# Shaping a minibinder against a bacterial DUF1579 protein

The target is a bacterial DUF1579 domain-containing protein, and the sequence used here may represent just one domain of it. Its binding site is a stretch of β-strands bearing hydrophobic side chains, bordered by loops and dotted with lysines and arginines.

Target sequence: MVALFAALILAKAETPLDRLPGKWTSLETLTKGDGSKATLRLKGENRWIYPGELLEISESYRIDGEKEDGNNHILIRLHPDGKMTMWWHVPKAAKPLTFEGTSDEKGLVFTQDNGRLRISYMWDGKDDYDAKLEVKAPDKAEWQSRTVARYTRQK

The starting binder, 64 residues long: MNFDKEAEQKAYLVYLDYLLFGPIPETVEEGLKELRKLLKKIPNMEEELIEEVLEEYYDQMTPD

Co-folded model of the target and the binder:
Amino acid sequence: MVALFAALILAKAETPLDRLPGKWTSLETLTKGDGSKATLRLKGENRWIYPGELLEISESYRIDGEKEDGNNHILIRLHPDGKMTMWWHVPKAAKPLTFEGTSDEKGLVFTQDNGRLRISYMWDGKDDYDAKLEVKAPDKAEWQSRTVARYTRQK
Amino acid sequence: MNFDKEAEQKAYLVYLDYLLFGPIPETVEEGLKELRKLLKKIPNMEEELIEEVLEEYYDQMTPD
Repeated sequence: MVALFAALILAKAETPLDRLPGKWTSLETLTKGDGSKATLRLKGENRWIYPGELLEISESYRIDGEKEDGNNHILIRLHPDGKMTMWWHVPKAAKPLTFEGTSDEKGLVFTQDNGRLRISYMWDGKDDYDAKLEVKAPDKAEWQSRTVARYTRQK
Repeated sequence: MNFDKEAEQKAYLVYLDYLLFGPIPETVEEGLKELRKLLKKIPNMEEELIEEVLEEYYDQMTPD
């Protein structure tokens, strides 16, 4: 009974966010506003704060050729209907950037409320995913990529 | 206000670069000053578009 009960607990709830927990590294291409490109190297640790409800993404990174590290702190809330809200906390900013998200079998898409930013996660098995950050001009021009990243799970 | 599409895209990319990946300013006023310098480097940048982008930065960096 105990073993069966434990197995049921472990298999009970899959969520669209289940690929994210863990330790990750990424190599990213950042396209700057002047069109030049930079390489960004990132380490992240993602964990459930409230299992199945609130996930934290905590990242540190460095852009090649720059002296100082950057940081990202992101919270994702999974709602009962399967939709998601994301808050991206930028250092020194008084307010987070806020996104609404959806999922399918291929990944996650988060779009900022004002329609300027879109973040996509594209699963590639359980230990890899691609990610991108895209920008849209206020007049609803086409989406343009800012970062393109490959995340790999670390042990 | 109607701005050139390419100019708007470039301006908001510069803004997002600075906000997300740029140096952390000591004050919002320093941030505005630095962002203005970056925006002015974009060819054919309208002053009204610069002011619109700076307003968005200010809103993001200050409490409600």

All structures here are computer models, and the effects on binding are predicted from them, not measured.

The binder lays helix 1 across the target's strands, while helix 3 and the tail follow the target loop around A94 and K95. Each candidate makes one substitution in the parent, meaning the best design so far.

## Helix 1 near the target's R146

The first candidate is L13→K, replacing a binder leucine that rests against the target's V135 and R146. It is predicted to be very harmful, and the parent stays. The complex cannot be modelled reliably, so the lysine's contacts are unknown. A likely cause is repulsion from placing a positive charge beside R146.

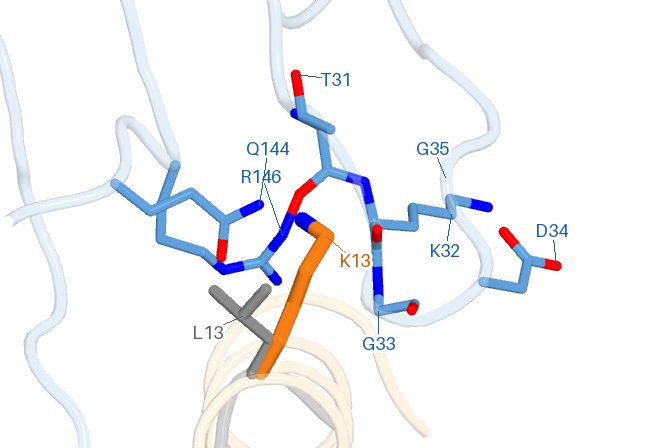
L13→K, overlaid on the parent's pose near target K32, Q144 and R146, with the old side chain gray, the new one orange and target residues blue. Dashes in these pictures mark polar contacts in a single prediction; a bond that most other predictions lack is treated as absent in the text.

One helical turn along, D17→Y removes an aspartate that touches target K32, hydrogen-bonds to the G33 backbone and forms a salt bridge with R146. This is predicted to be helpful, and Y17 is carried forward. The tyrosine lies against target L30 and K32, where burying nonpolar surface probably outweighs the lost polar bonds.

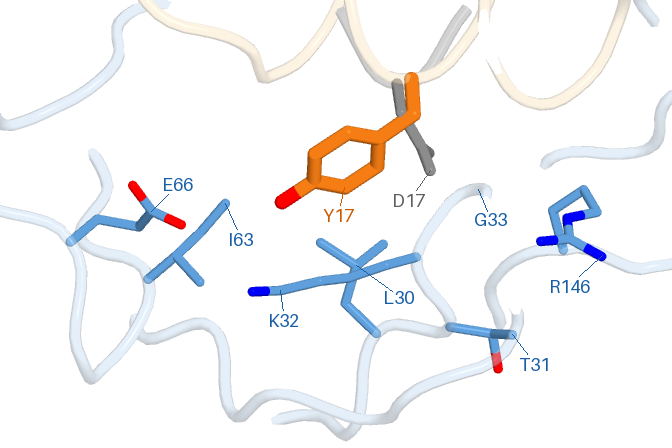
D17→Y with target L30, K32, G33 and R146.

## The loops at the rim

Binder E8 touches target P138 and sits near the like charge of D139. The substitution E8→Q is predicted to be harmful and is dropped. Glutamine still touches P138, while binder Y12 shifts from target V135 to P138. Removing a repulsion would ordinarily help, and the contacts do not explain the result.

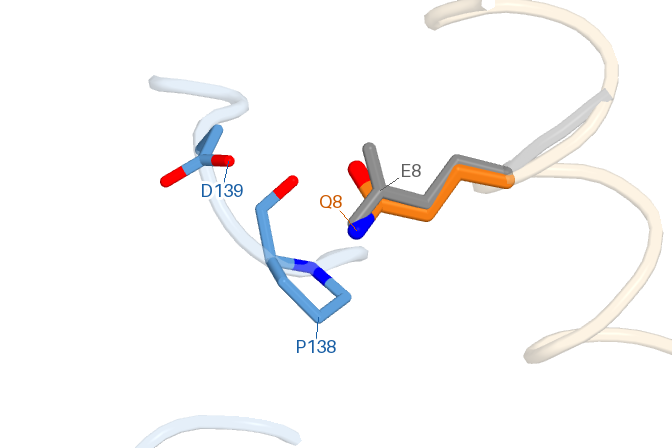
E8→Q beside target P138 and D139.

In the binder's tail, T62→D changes a residue whose backbone hydrogen-bonds to target K95. The prediction is that this is harmful, so threonine stays. The aspartate only grazes target A94 and K95, and binder D64 loses its salt bridge to K95. Another negative charge between the binder's D59 and D64 may unsettle the tail.

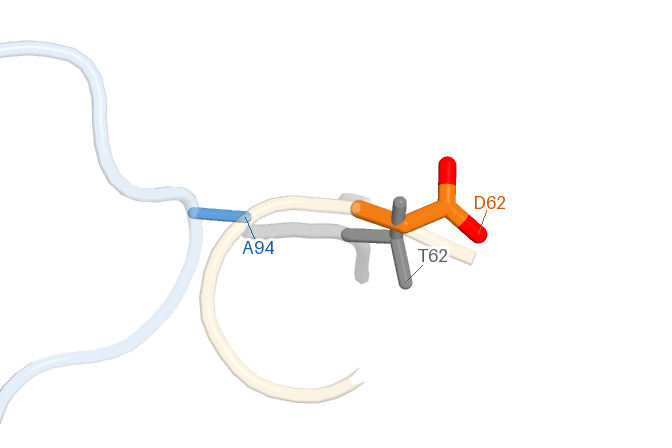
T62→D next to target A94.

## The middle of helix 1

Binder L16 nestles against the target's L117 and V135. Enlarging it with L16→Y is predicted to be very helpful, and this candidate becomes the parent. The ring lies against target R116 and L117, and the tyrosine hydrogen-bonds to Q112 and N114. Nearby, binder Y12 gains a hydrogen bond to target R116, and binder L19 meets target V90 and L97. Tyrosine seems to suit this spot because it preserves hydrophobic contact while reaching polar groups that leucine cannot bond with.

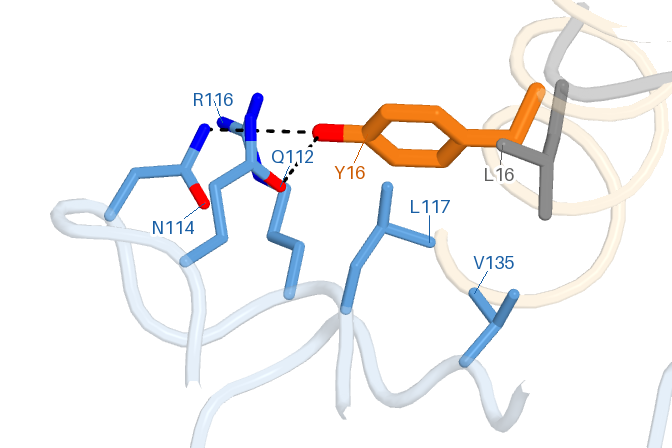
L16→Y among target Q112, N114, R116, L117 and V135.

## Glutamines on helices 3 and 1

Q60→V alters a helix 3 residue that pairs its backbone with those of target A94 and K95, makes further hydrogen bonds to the K95 and P96 backbone, and touches L97. The substitution is predicted to be harmful and is not kept. Valine retains only the A94 bond and the L97 contact. It has no side-chain amide to offer the loop, which probably accounts for the cost.

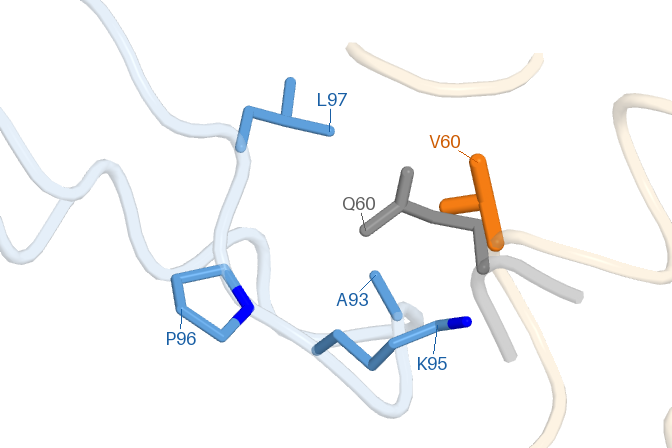
Q60→V alongside target A93, K95, P96 and L97.

On helix 1, binder Q9 rests against target A137 and Q144. Here Q9→V is predicted to be harmful, leaving the parent in place. Valine touches target K136 and Q144, while farther along, binder Y17 loses target G33 and binder F21 loses target L133 and T147. The branched side chain may change how the helix sits, and contacts gained elsewhere apparently do not compensate.

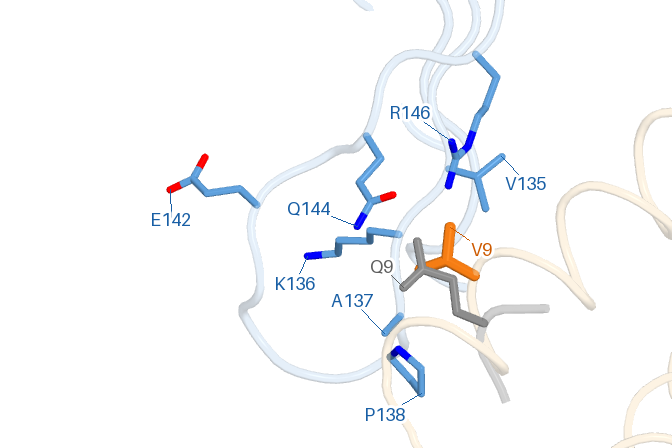
Q9→V with target K136, A137 and Q144.

The next candidate, Q9→N, shortens the glutamine that touches target A137 and Q144 by one carbon. It is predicted to be harmful and is set aside. Asparagine contacts only target P138, suggesting that an amide needs glutamine's reach to be useful here.

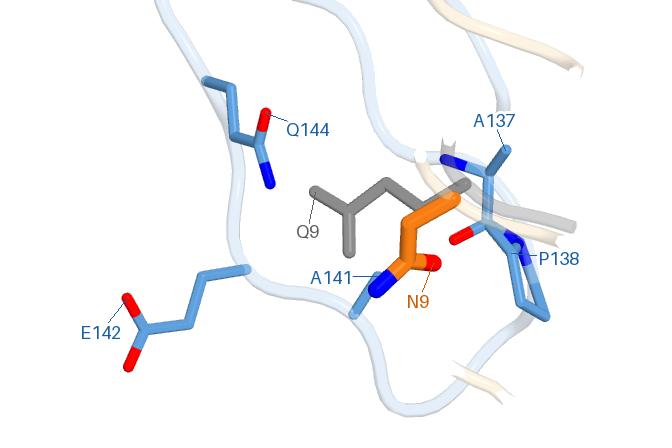
Q9→N near target A137, P138 and Q144.

## The flank and face of helix 1

V14→Q puts a polar side chain where the binder's valine touches target G33. The change is predicted to be harmless but brings no clear gain, so valine remains. Glutamine touches G33 too, and this contact with a loop glycine probably asks little of the side chain.

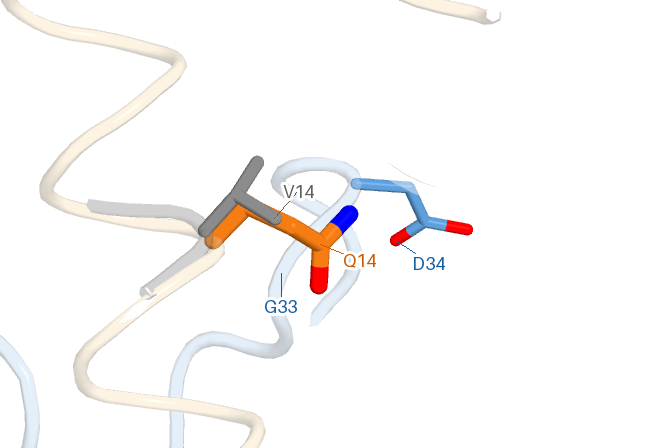
V14→Q beside target G33 and D34.

Y16→A trims the binder tyrosine that bonds to target Q112 and N114 and leans on R116 and L117. This is predicted to be very harmful, and tyrosine is retained. Alanine scarcely reaches target L117 and V135, the tyrosine's hydrogen bonds vanish, and binder Y12 loses its bond to target R116. Together with the leucine comparison, this suggests that the position rewards both bulk and a polar tip.

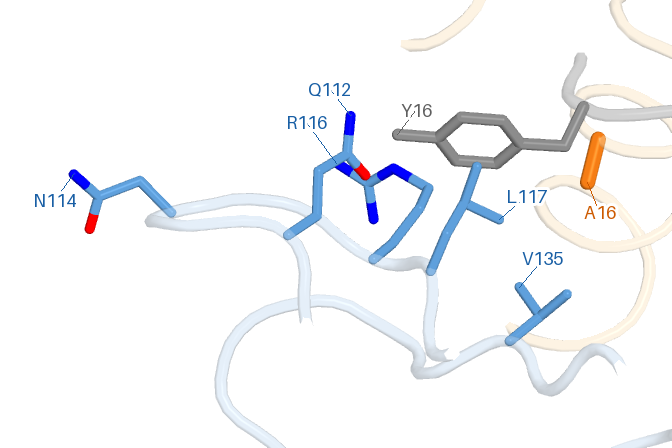
Y16→A among target Q112, N114, R116, L117 and V135.

## Helix 3 along the target's K95 loop

Q60→N shortens the binder glutamine that bonds to the target backbone from A94 to P96 and touches L97. Predicted to be harmful, it is discarded. Asparagine keeps only the backbone pairing with A94. Since valine also falls short, the loop appears to need glutamine's combination of length and hydrogen bonding.

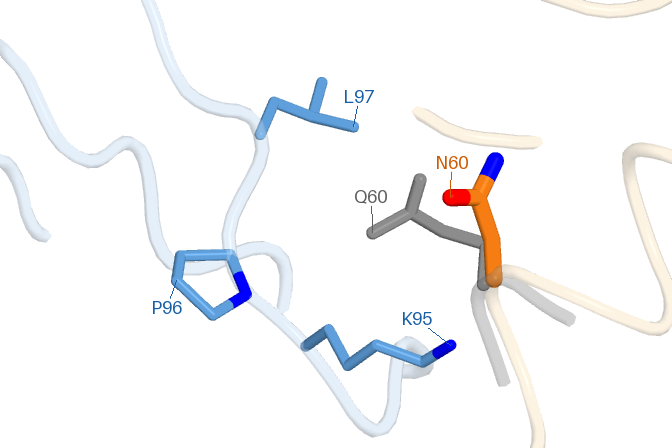
Q60→N alongside target K95, P96 and L97.

## Helix 1 across the strands

L13→E places an acid where the binder's leucine meets target V135 and R146. It is predicted to be helpful, and E13 joins Y16 and Y17 in the parent. Glutamate keeps both contacts and adds a salt bridge to R146, the partner that binder D17 once had. Binder Q9 also gains hydrogen bonds to the target backbone at V135 and A137. The contrast with lysine points to charge complementarity as the likely reason.

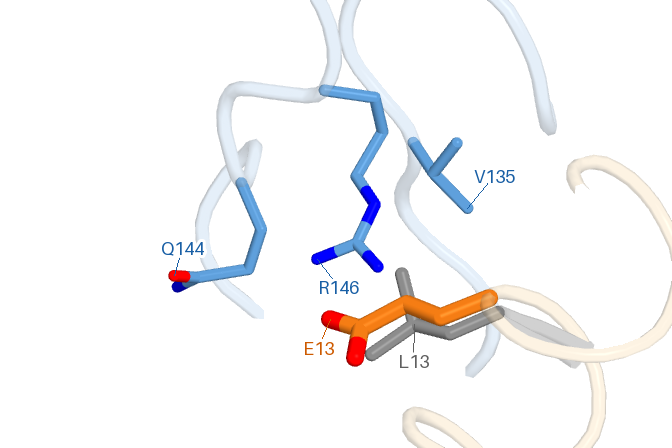
L13→E with target V135, Q144 and R146.

Binder F21 sits in a largely hydrophobic patch formed by target L30, L40, Y61, L133 and T147. The substitution F21→L is predicted to be harmful, so the parent stands. Leucine touches target L30, Y61 and I63 but loses the rest of the patch. It may fit less comfortably, though contacts alone cannot establish the cause.

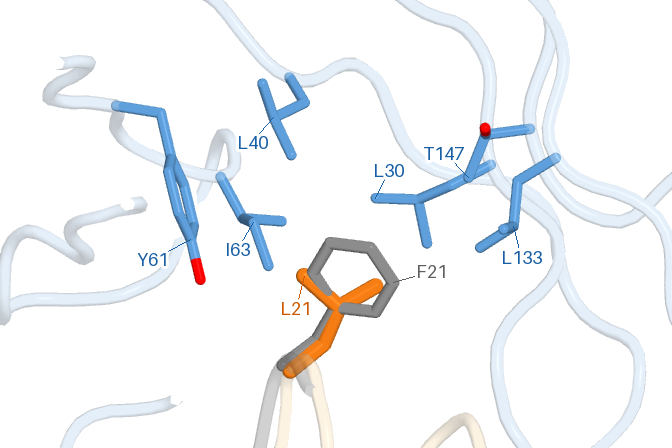
F21→L amid target L30, L40, Y61, I63, L133 and T147.

Q9→L replaces a binder glutamine that now bonds to the target backbone at V135 and A137 and touches K136 and Q144. This candidate is predicted to be harmful and goes no further. Leucine rests against A137 and Q144, but its side chain cannot make hydrogen bonds, so similar size seems insufficient.

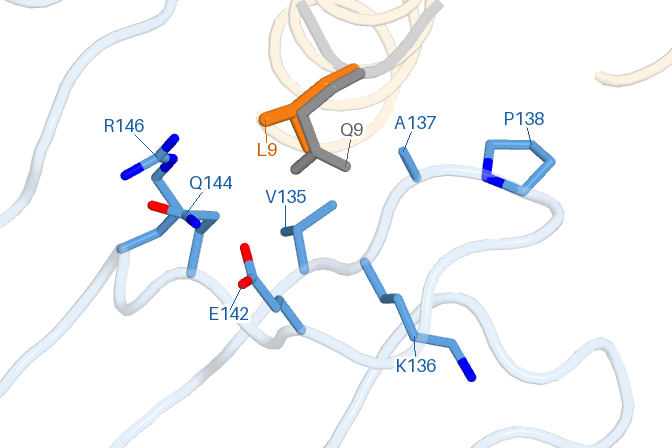
Q9→L near target V135, K136, A137 and Q144.

F21→A removes the binder ring that contacts target L30, L40, Y61, L133 and T147. The substitution is predicted to be harmless, with no clear advantage, and the parent keeps F21. Alanine only brushes target L30, Y61 and I63. Lost packing therefore cannot by itself explain the leucine result, and the contacts leave the difference unresolved.

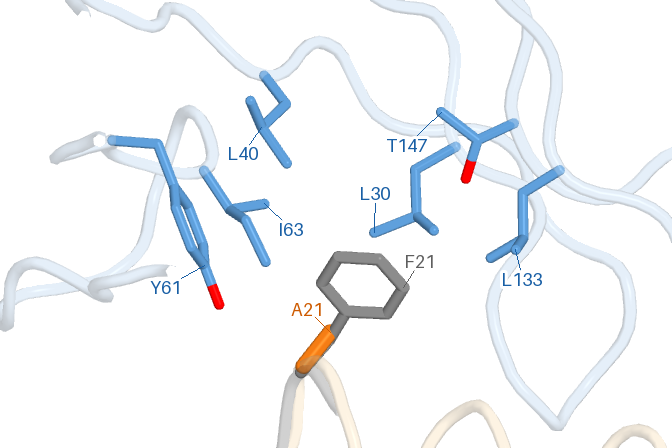
F21→A amid target L30, L40, Y61, I63, L133 and T147.

## Contacts with the surrounding loops

In the current parent, binder T62 just skims target A94 and K95. T62→V, which swaps its hydroxyl for a methyl, is predicted to be harmless but is not adopted. Valine makes the same glancing contacts, and binder M61 gains a backbone hydrogen bond with target A94. This spot may tolerate a neutral residue of similar shape more readily than a charged aspartate.

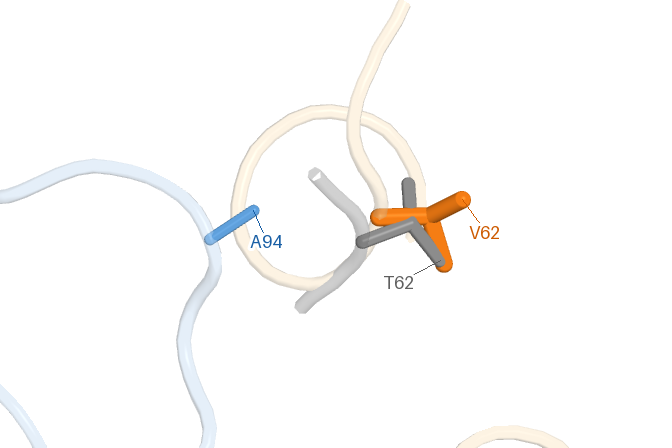
T62→V next to target A94.

V14→I adds a carbon to the binder side chain facing target G33. It is predicted to be neutral, and the parent is unchanged. Isoleucine touches G33 just as valine and glutamine do, consistent with a permissive position.

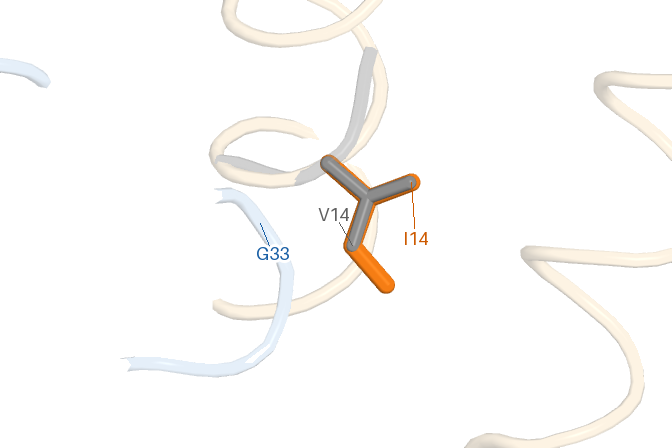
V14→I beside target G33.

Q9→W puts a large ring system in place of the binder glutamine that bonds to target V135 and A137 and touches K136 and Q144. It is predicted to be very harmful, and glutamine stays. Tryptophan bonds to the target's K136 backbone instead and lies against A137, P138 and Q144. Meanwhile, binder E8 loses target P138, binder Y12 loses its bond to target R116, and binder E13 loses target V135. The bulk probably pushes these neighbors out of position.

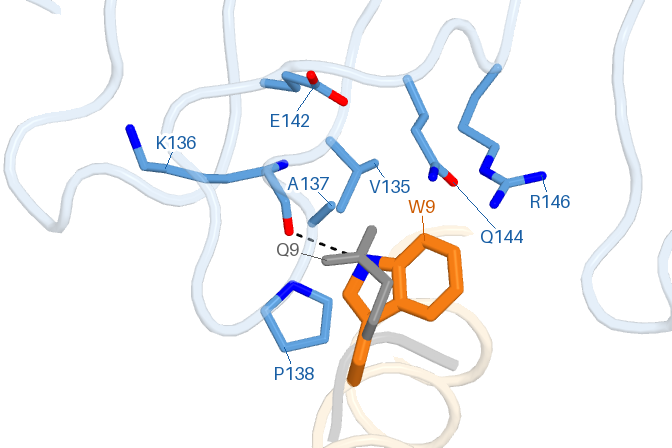
Q9→W with target V135, K136, A137, P138 and Q144.

## The whole interface

The best design carries L13→E, L16→Y and D17→Y. It is predicted to bind far better than the starting design, and its interface is modelled with confidence.

Final sequence: MNFDKEAEQKAYEVYYYYLLFGPIPETVEEGLKELRKLLKKIPNMEEELIEEVLEEYYDQMTPD

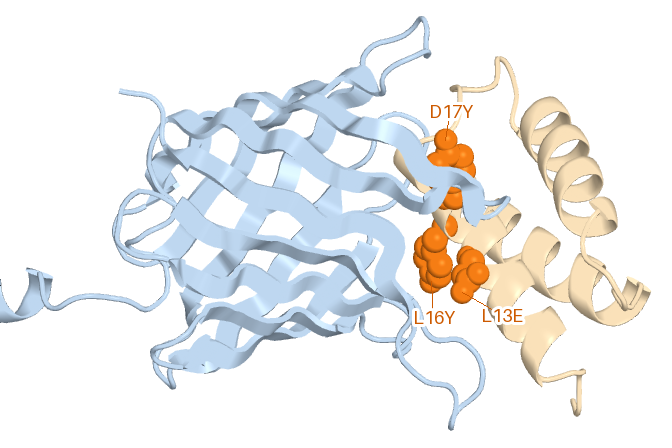
The final complex, with the target pale blue, the binder pale orange and the substituted side chains E13, Y16 and Y17 as orange spheres.

The predictions favor a helix 1 that combines hydrophobic contact with well-placed polar groups. The largest gain comes from tyrosine at binder position 16, covering target L117 while bonding to Q112 and N114. Position 13 favors glutamate opposite target R146, and position 17 favors tyrosine over aspartate against target L30 and K32. At binder positions 9 and 60, glutamine reaches the target's backbone and fares better than every replacement tried.

Binder position 14 looks tolerant, and position 62 accepts threonine or valine. Position 21 accepts phenylalanine or alanine yet disfavors leucine, so it offers no simple size rule. The predictions argue most strongly against lysine at 13, alanine at 16 and tryptophan at 9, and also against aspartate at 62 and glutamine in place of the binder's E8.